Designing a minibinder against a bacterial thioesterase

The target is a bacterial thioesterase, an enzyme of the family that cleaves thioester bonds; the chain used here may be one domain of it.

Target sequence: MFETYRGIVYPQQEDHMGHMNVAWYTSKFDEATWHMLAHIGITPAYIRESNKGMAALEITYKYLAEVSAGDLLVVRSEIKEVRDKTILFKHTMFEAINDTPVATMQAVGMHMDREIRKSCPFPPHVKERCETLLLEPTA

The site combines three surfaces. A helix offers Val22, Ala23, Trp24, Tyr25, Thr26, Ser27 and Asp30. Neighbouring strands add Leu57, Ile59, Tyr61 and Tyr63, which are largely greasy or aromatic. Loops contribute Asp15, His16, Met17, Asn21 and Glu66, which are mostly polar or charged. The binder is an 89-residue helical minibinder that meets this site mainly through its helices 1 and 3.

Starting binder sequence: MDDIEEIKELFLKQKLQELDFMRQVLLLRLKKKGKAGEKVIDDILAELEEEVKEIAGKLDEISYDEAFRRVFDKMVAAQERIDEAIEKL

Predicted complex (target, then binder):
């Protein structure tokens, strides 16, 4: 797993019950996805220059624990499978001090050519990076 | 498939999965408190689902970023409504 987000829960992100609002869990996972995509070579610049990007096909979330304002968060991600046009990936959000998992997101991402509006193969450097990450031991 | 219709479909699918996550979280929190309230959660989330469908249908009129912001705000408001209603039980 590699780090894709690090932050804190702000007071304005709490619901009135004193826990982080659910929308902020998914928002922080979205940030992690952008960092994961950049890590495998699908950067904002790549998307702008190639007009190719990623679309989520399937997402599964799991809730494990509440967090509150002042809690420190880290998301760690892993590539679980790479195919010609898709990746299976997982984000795990941790409370950073105790390394306690608080939520997970698993998704299938599809590489899309936005000009012709169809799925397309990953470029070799992206696929090779994913394959390298698949061989790395889980930390 | 029409480019805009595919964008609407993918956006909606993503947001409905986020709503399912919200339901999962709220039901687990309710169970920990030992309260009834599943109907309150389900009723308000059904309203939210219809609002999300309406926003997704406007992607030919508004930007993706604006649609994303509108759904985010609706999710926050819906959870606040649920939390208030559960407190009164």

Structures and binding effects alike are computed, not measured, and may be mistaken. Each round altered the best design so far, called the parent sequence.

1. Here Lys13Ile + Gln17Leu + Glu18Leu + Val25Ile, all on binder helix 1, were predicted to lower binding by a wide margin, and the parent sequence stayed. In the parent, Lys13 packed against target Leu57 and hydrogen-bonded to its backbone, Gln17 lay on Ile59, Glu18 touched Thr26 and Tyr61 close to Asp30, and Val25 packed on Val22 and Tyr63. The variant could not be placed reliably, so the blame cannot be divided among the four.

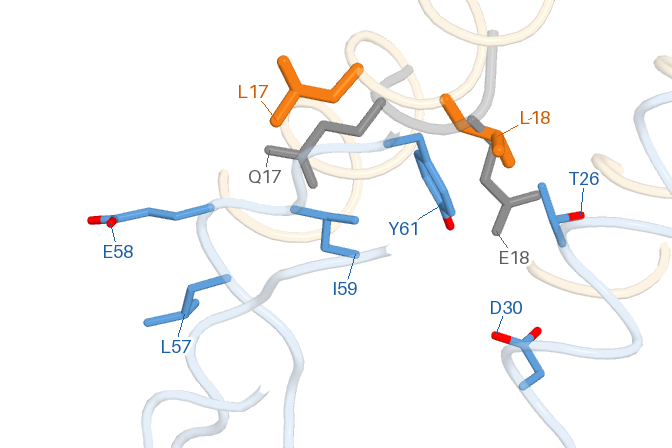
Close-up of Glu18Leu and Gln17Leu, with the old side chains gray, the new ones orange and target residues Thr26, Asp30, Leu57, Ile59 and Tyr61 among those in blue. These views use one predicted model apiece and draw its polar contacts as dashes; the text goes by what most predictions agree on, which may be fewer bonds.

2. With Asp2Trp + Asp3Gln + Phe21Met + Met75Ser, the modelled verdict was strongly detrimental, and none was kept. Asp2, in the binder's leading loop, had no lasting contact, while Asp3 beside it packed on target Arg117. On helix 1, Phe21 filled a patch made by Val22, Tyr25, Thr26, Tyr61 and Tyr63; on helix 3, Met75 covered Ala23. No trustworthy pose emerged. Trading greasy Met75 for small, polar serine may have contributed.

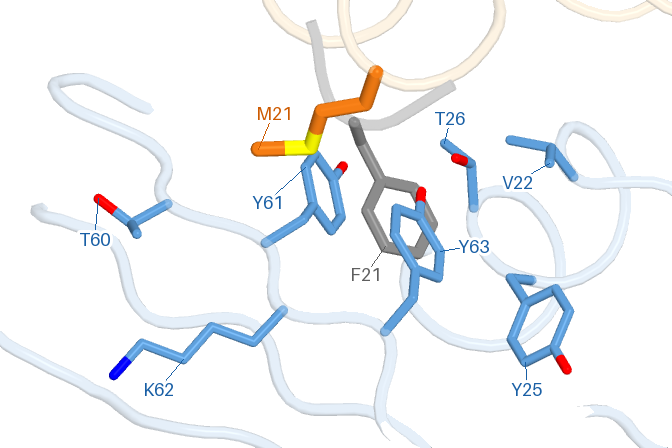
Close-up of Phe21Met, with target residues Val22, Tyr25, Thr26, Tyr61 and Tyr63 among those drawn.

3. The binder with Gln17Arg + Phe21Ser + Arg29Thr + Glu87Leu was predicted to fall far short of the parent sequence, which was retained. On helix 1, Gln17 had packed on target Ile59 and Phe21 on its aromatic patch, while Arg29 formed a salt bridge with Asp15 and hydrogen bonds to Tyr63 and the backbone of Met20. Glu87, on helix 3, only grazed Met17. The new contacts are unknown, but serine cannot fill the space of phenylalanine, and threonine cannot replace arginine's charge.

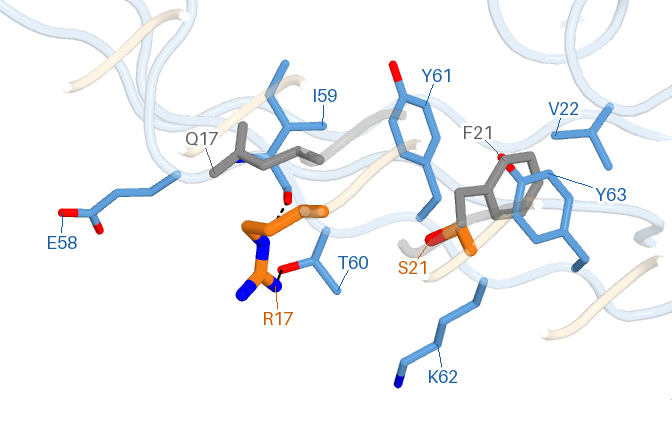
Close-up of Phe21Ser and Gln17Arg, with target residues Val22, Ile59, Tyr61 and Tyr63 among those drawn.

4. Val25Asp, a single replacement on helix 1, was likely a severe setback by prediction, and was dropped. Val25 had packed on target Val22 and Tyr63. The model could not settle the variant on the site. An inference is that a charged aspartate is poorly suited to this greasy contact, with the target's own acids Asp15 and Glu66 nearby.

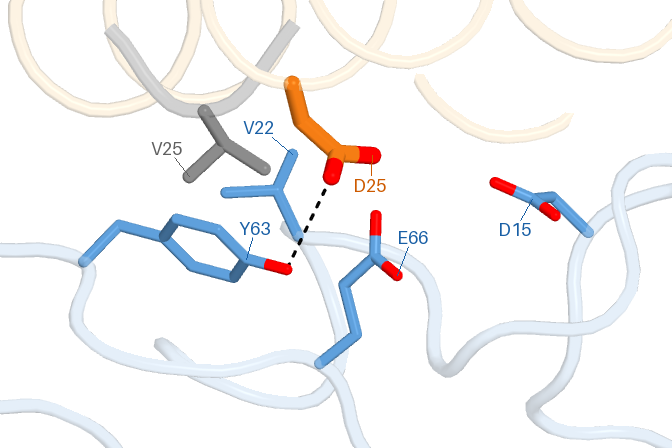
Close-up of Val25Asp, with target residues Asp15, Val22, Tyr63 and Glu66 drawn.

5. The binder carrying Gln79Asn, on helix 3, was predicted to outperform the parent sequence, and became the new parent. Gln79 had hydrogen-bonded to target Asp15, Asn21 and the backbone of Val22. Asn79 kept the bonds to Asp15 and the Val22 backbone, and still packed on Asn21, but lost its hydrogen bond there. Elsewhere, binder Leu26 now packed on Val22. The contacts do not clearly account for the gain.

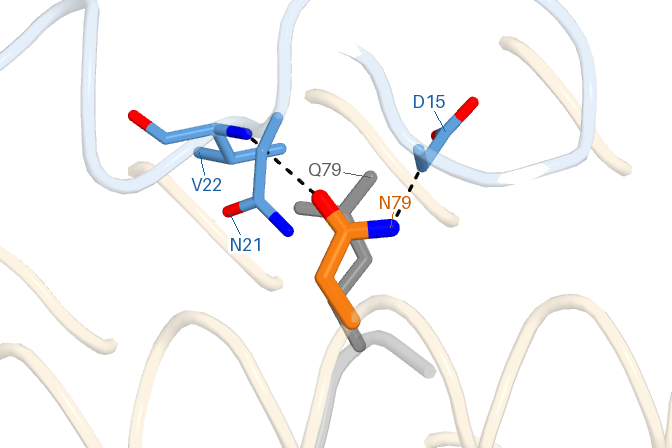
Close-up of Gln79Asn, with target residues Asp15, Asn21 and Val22 drawn.

6. Lys13Ala + Glu18Ala + Leu26Phe + Phe72Tyr seemed to diminish affinity in the model, and the parent sequence stood. On helix 1, Ala13 lost the hydrogen bond to the target's Leu57 backbone, Ala18 retained only slight contact with Thr26 and Tyr61, and Phe26 lost most of Leu26's packing on Val22. Arg29 also gave up its bond to the Met20 backbone. On helix 3, Tyr72 kept its packing on Ala23, Trp24 and Ser27 and added a hydrogen bond to Trp24. That gain evidently did not offset the rest.

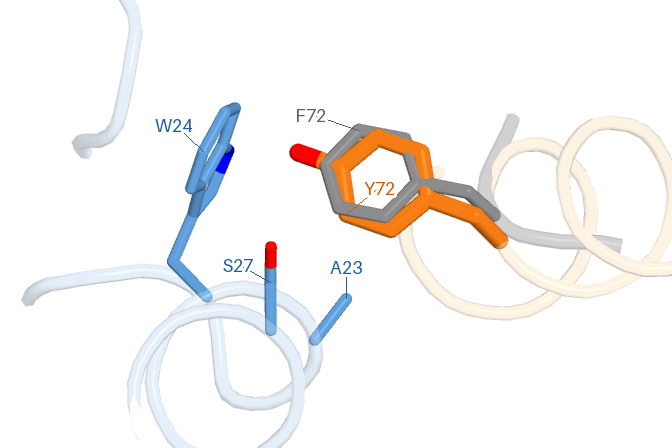
Close-up of Phe72Tyr, with target residues Ala23, Trp24 and Ser27 drawn.

7. Here Asp2Lys + Glu18Lys + Glu80Asp + Glu87Leu were predicted to raise binding, and all four were carried forward. Lys2 gave up a salt bridge with target Arg117. On helix 1, Lys18 still packed on Thr26 and Tyr61 and gained a salt bridge with Asp30. On helix 3, Asp80 lost hydrogen bonds to His16 but still packed on it, and Leu87 kept the contact with Met17. Nearby, Asp83 and Glu84 gained hydrogen bonds to His16, and Ile86 reached Met17. Placing a positive charge by Asp30 plausibly helped, though the group was tested together.

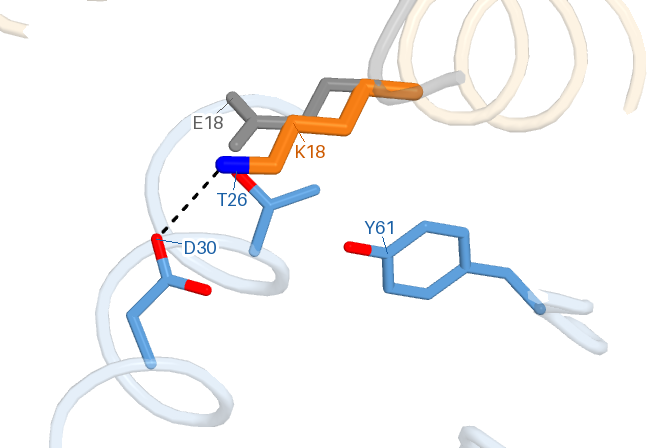
Close-up of Glu18Lys, with target residues Thr26, Asp30 and Tyr61 drawn.

8. With Leu28Ala alone, on helix 1, the modelled verdict was beneficial, and the replacement was adopted. Leu28 had made only marginal contact with target Tyr63; Ala28 packed on it properly, and binder Gln24 joined in. The smaller side chain may have allowed a closer fit around this tyrosine.

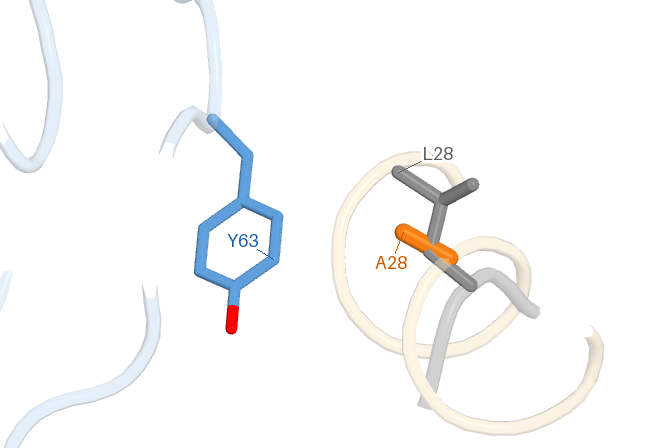
Close-up of Leu28Ala, with target residue Tyr63 drawn.

9. The binder with Lys18Ala + Ala28Met + Asp80Lys + Leu87Ala was predicted to underperform the parent sequence badly, and was set aside. On helix 1, Lys18 had paired with target Asp30, and Ala28 had packed on Tyr63. On helix 3, Asp80 had rested on His16 and Leu87 on Met17. The variant had no dependable placement. Alanine cannot supply the charge of Lys18, but the other three changes may matter as much.

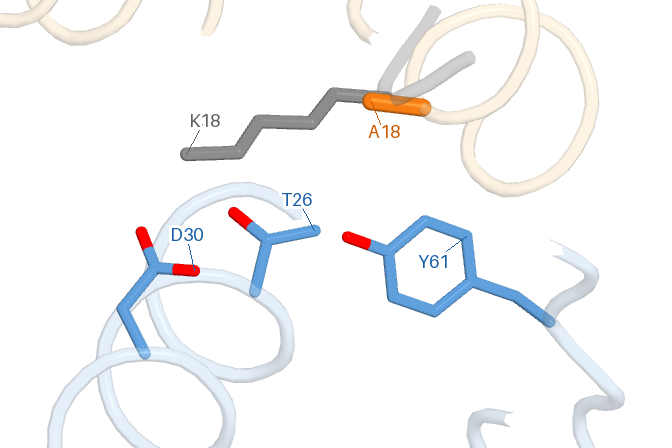
Close-up of Lys18Ala, with target residues Thr26, Asp30 and Tyr61 drawn.

10. Lys2Asp, in the leading loop, was likely a wash by prediction, so the parent sequence kept Lys2. Neither side chain held a stable contact with the target, which fits the flat result. The one difference was binder Arg29, which now also packed on target Tyr63.

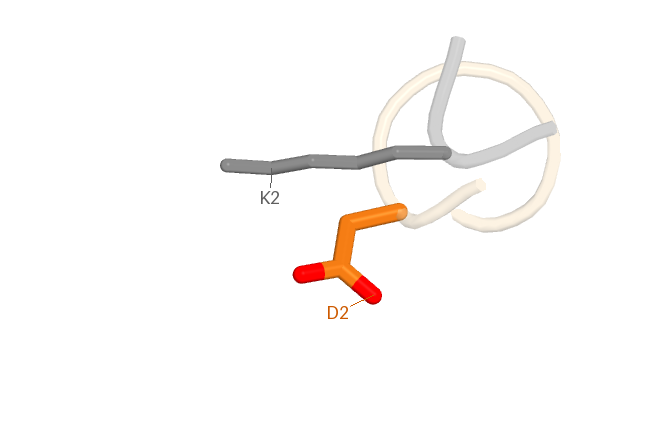
Close-up of Lys2Asp, where no target residue is close enough to be drawn.

11. The binder carrying Val76Leu, on helix 3, was predicted to match the parent sequence, and Val76 stayed. The hydrogen bond from this residue's backbone to target Asn21 persisted, as did the packing there. Leu76 also reached Ala23, and binder Asn79 now packed on Asp15. Both side chains are greasy and similar in size, and the extra contacts brought no visible benefit.

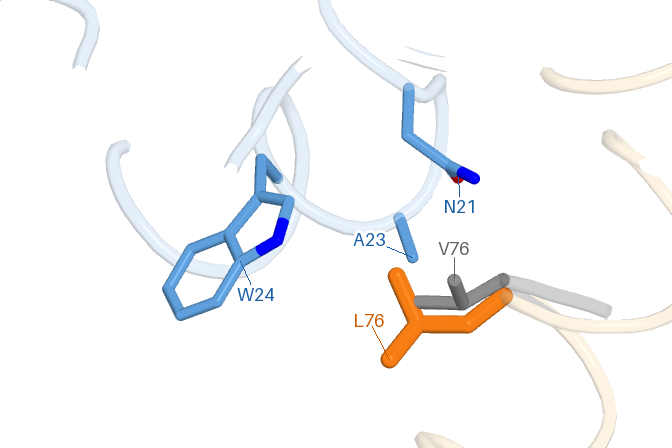
Close-up of Val76Leu, with target residues Asn21, Ala23 and Trp24 drawn.

12. Phe21His, alone on helix 1, seemed to diminish affinity sharply in the model, and was rejected. Phe21 had packed on target Val22, Tyr25, Thr26, Tyr61 and Tyr63. Histidine is also aromatic, but smaller and more polar, which probably suits this patch less well. The variant's own pose was too uncertain to show what replaced those contacts.

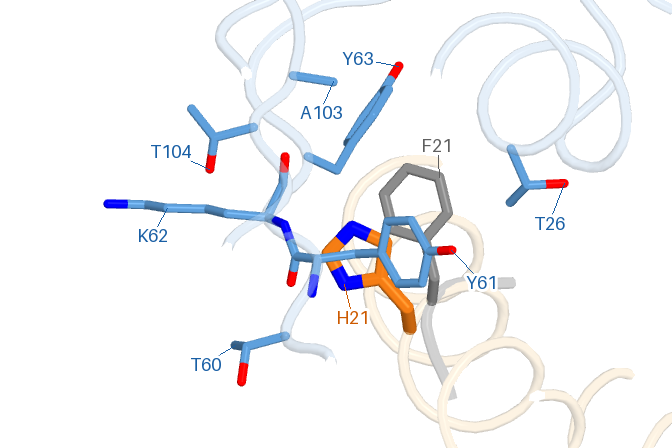
Close-up of Phe21His, laid onto the earlier design's pose, with target residues Thr26, Tyr61 and Tyr63 among those drawn.

13. Here Gln14Ala + Leu26Met + Asp80Gln + Asp83Asn were predicted to raise binding, and all four entered the parent sequence. On helix 1, Ala14 and Met26 made only light contact with target Ile59 and Val22 respectively. On helix 3, Gln80 packed on Asp15 and His16 and hydrogen-bonded to His16, side chain and backbone. Asn83 turned a clash of like charges with Asp15 into a hydrogen bond, and still packed on Met17. Removing two negative charges near Asp15 is a reasonable explanation, but the group does not prove it.

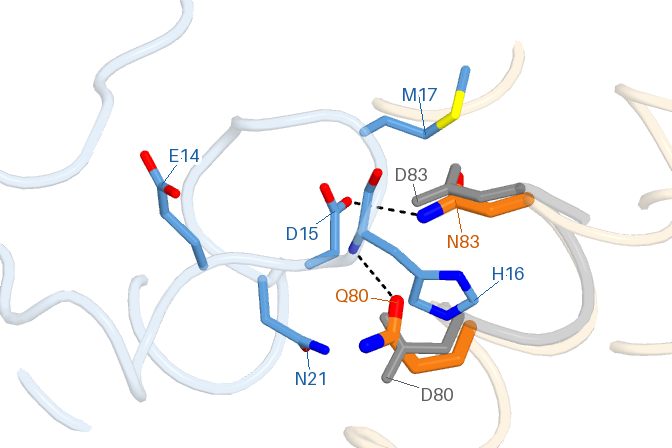
Close-up of Asp83Asn and Asp80Gln, with target residues Asp15, His16, Met17 and Asn21 among those drawn.

14. With Lys18Glu + Lys58Glu + Phe68Glu + Asn83Lys, the modelled verdict was heavily detrimental, and the parent sequence was unchanged. The binder settled in a different pose. Glu18, on helix 1, hydrogen-bonded to target Tyr10 instead of pairing with Asp30. On helix 3, Glu68 left Asp30 and only brushed Arg6, while Lys83 swapped Asp15 for Asn98. Residue 58, on helix 2, touched nothing either way. New acids at 18 and 68 would probably have been repelled by Asp30.

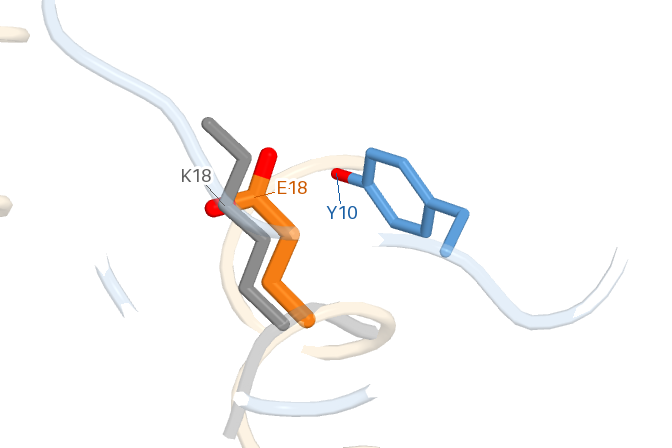
Close-up of Lys18Glu, with the old binder laid onto the new pose and target residue Tyr10 drawn.

15. The binder with Lys18Phe alone was predicted to underperform the parent sequence by a large margin, and was discarded. Phe18 still packed on target Thr26 and Tyr61 but lost the salt bridge with Asp30. Binder Lys13 regained its bond to the Leu57 backbone, while Arg29, Phe68 and Phe72 each lost a contact. Phenylalanine has no charge to offer Asp30, the likeliest reason for the drop.

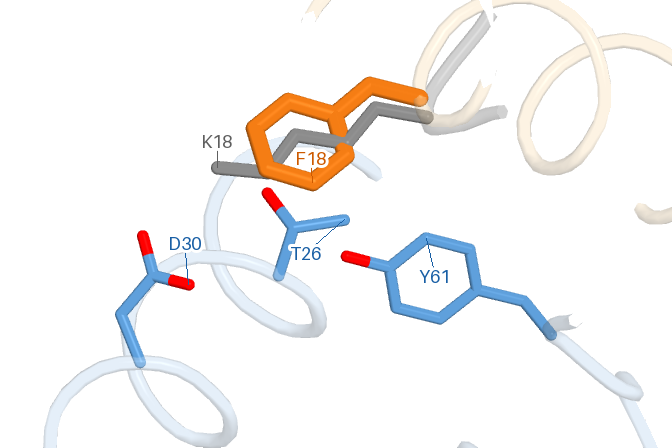
Close-up of Lys18Phe, with target residues Thr26, Asp30 and Tyr61 drawn.

16. Ile4Met + Met26Leu + Asn83Asp + Leu87Ala was likely a severe setback by prediction, and was not kept. On helix 1, Met4 grazed target Arg117 just as Ile4 had, and Leu26 packed more fully on Val22. On helix 3, Asp83 brought back the like charge beside Asp15, and Ala87 lost Met17. Gln80 also lost its packing on Asp15 and its bond to the His16 backbone. The losses on helix 3 are the more probable cause, though they cannot be separated.

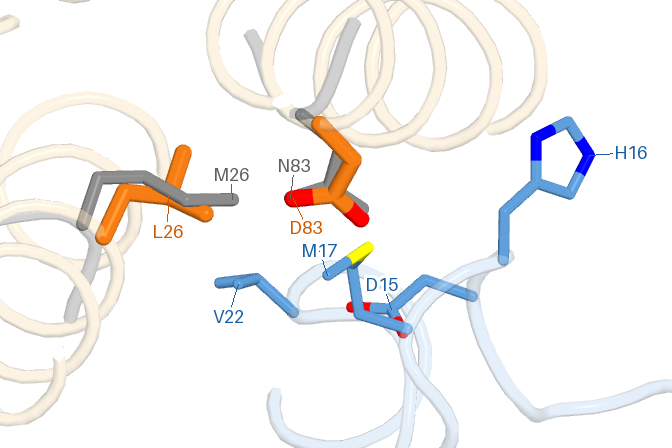
Close-up of Asn83Asp and Met26Leu, with target residues Asp15, His16, Met17 and Val22 drawn.

17. The binder carrying Lys18Phe + Phe21Glu + Glu84His + Leu87Phe was predicted to bind far less well than the parent sequence, which stood. On helix 1, Lys18 had paired with target Asp30 and Phe21 had filled its greasy patch. On helix 3, Glu84 had hydrogen-bonded to His16, and Leu87 had packed on Met17. No believable pose was found. Lys18Phe was already harmful alone in the model, and a charged glutamate probably suits the Phe21 patch poorly.

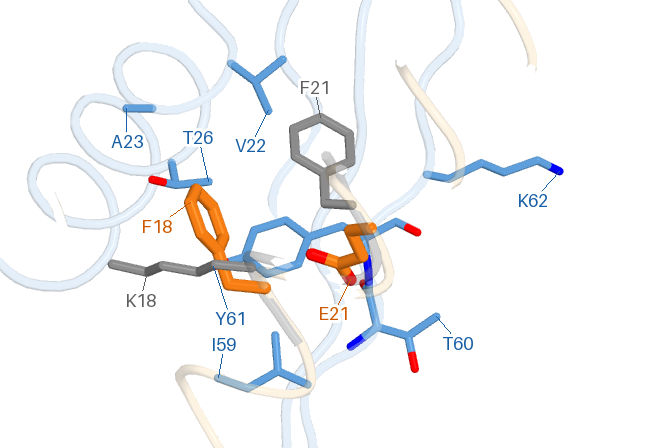
Close-up of Phe21Glu and Lys18Phe, laid onto the earlier design's pose, with target residues Val22, Thr26, Ile59 and Tyr61 among those drawn.

The best design overall was the one from round 13, predicted to bind far better than the starting binder.

Best binder sequence: MKDIEEIKELFLKAKLQKLDFMRQVMLARLKKKGKAGEKVIDDILAELEEEVKEIAGKLDEISYDEAFRRVFDKMVAANQRINEAILKL

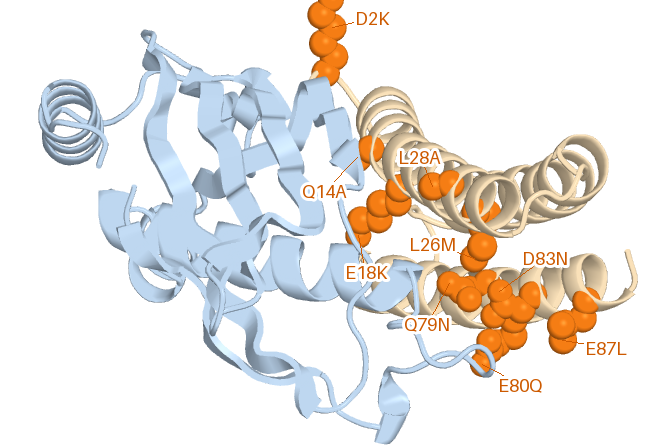
The whole final complex, with the target pale blue, the binder pale orange and the side chains that differ from the start as orange spheres.

What this target wants, as far as the predictions favor it, is a greasy core ringed by well-matched polar contacts. On binder helix 1, position 21 should stay phenylalanine: histidine alone was poor, and methionine, serine and glutamate all appeared in losing groups. Position 25 needs a greasy side chain, and aspartate should be avoided. Position 18 favors lysine, which can both pack on target Tyr61 and pair with Asp30; phenylalanine there was costly by itself. Position 28 favors small alanine against Tyr63. Arg29 bridges Asp15 and Glu66 and is worth keeping, although its loss was tested only alongside other changes.

On helix 3, asparagine is favored at position 79. Neutral, hydrogen-bonding side chains at 80 and 83 look suited to His16 and Asp15, and leucine at 87 to Met17, but these rest on grouped replacements. Position 76 accepts valine or leucine, and position 2 accepts lysine or aspartate. Above all, the predictions advise against adding negative charge near Asp15 or Asp30, or polar groups where the binder meets Val22, Tyr61 and Tyr63.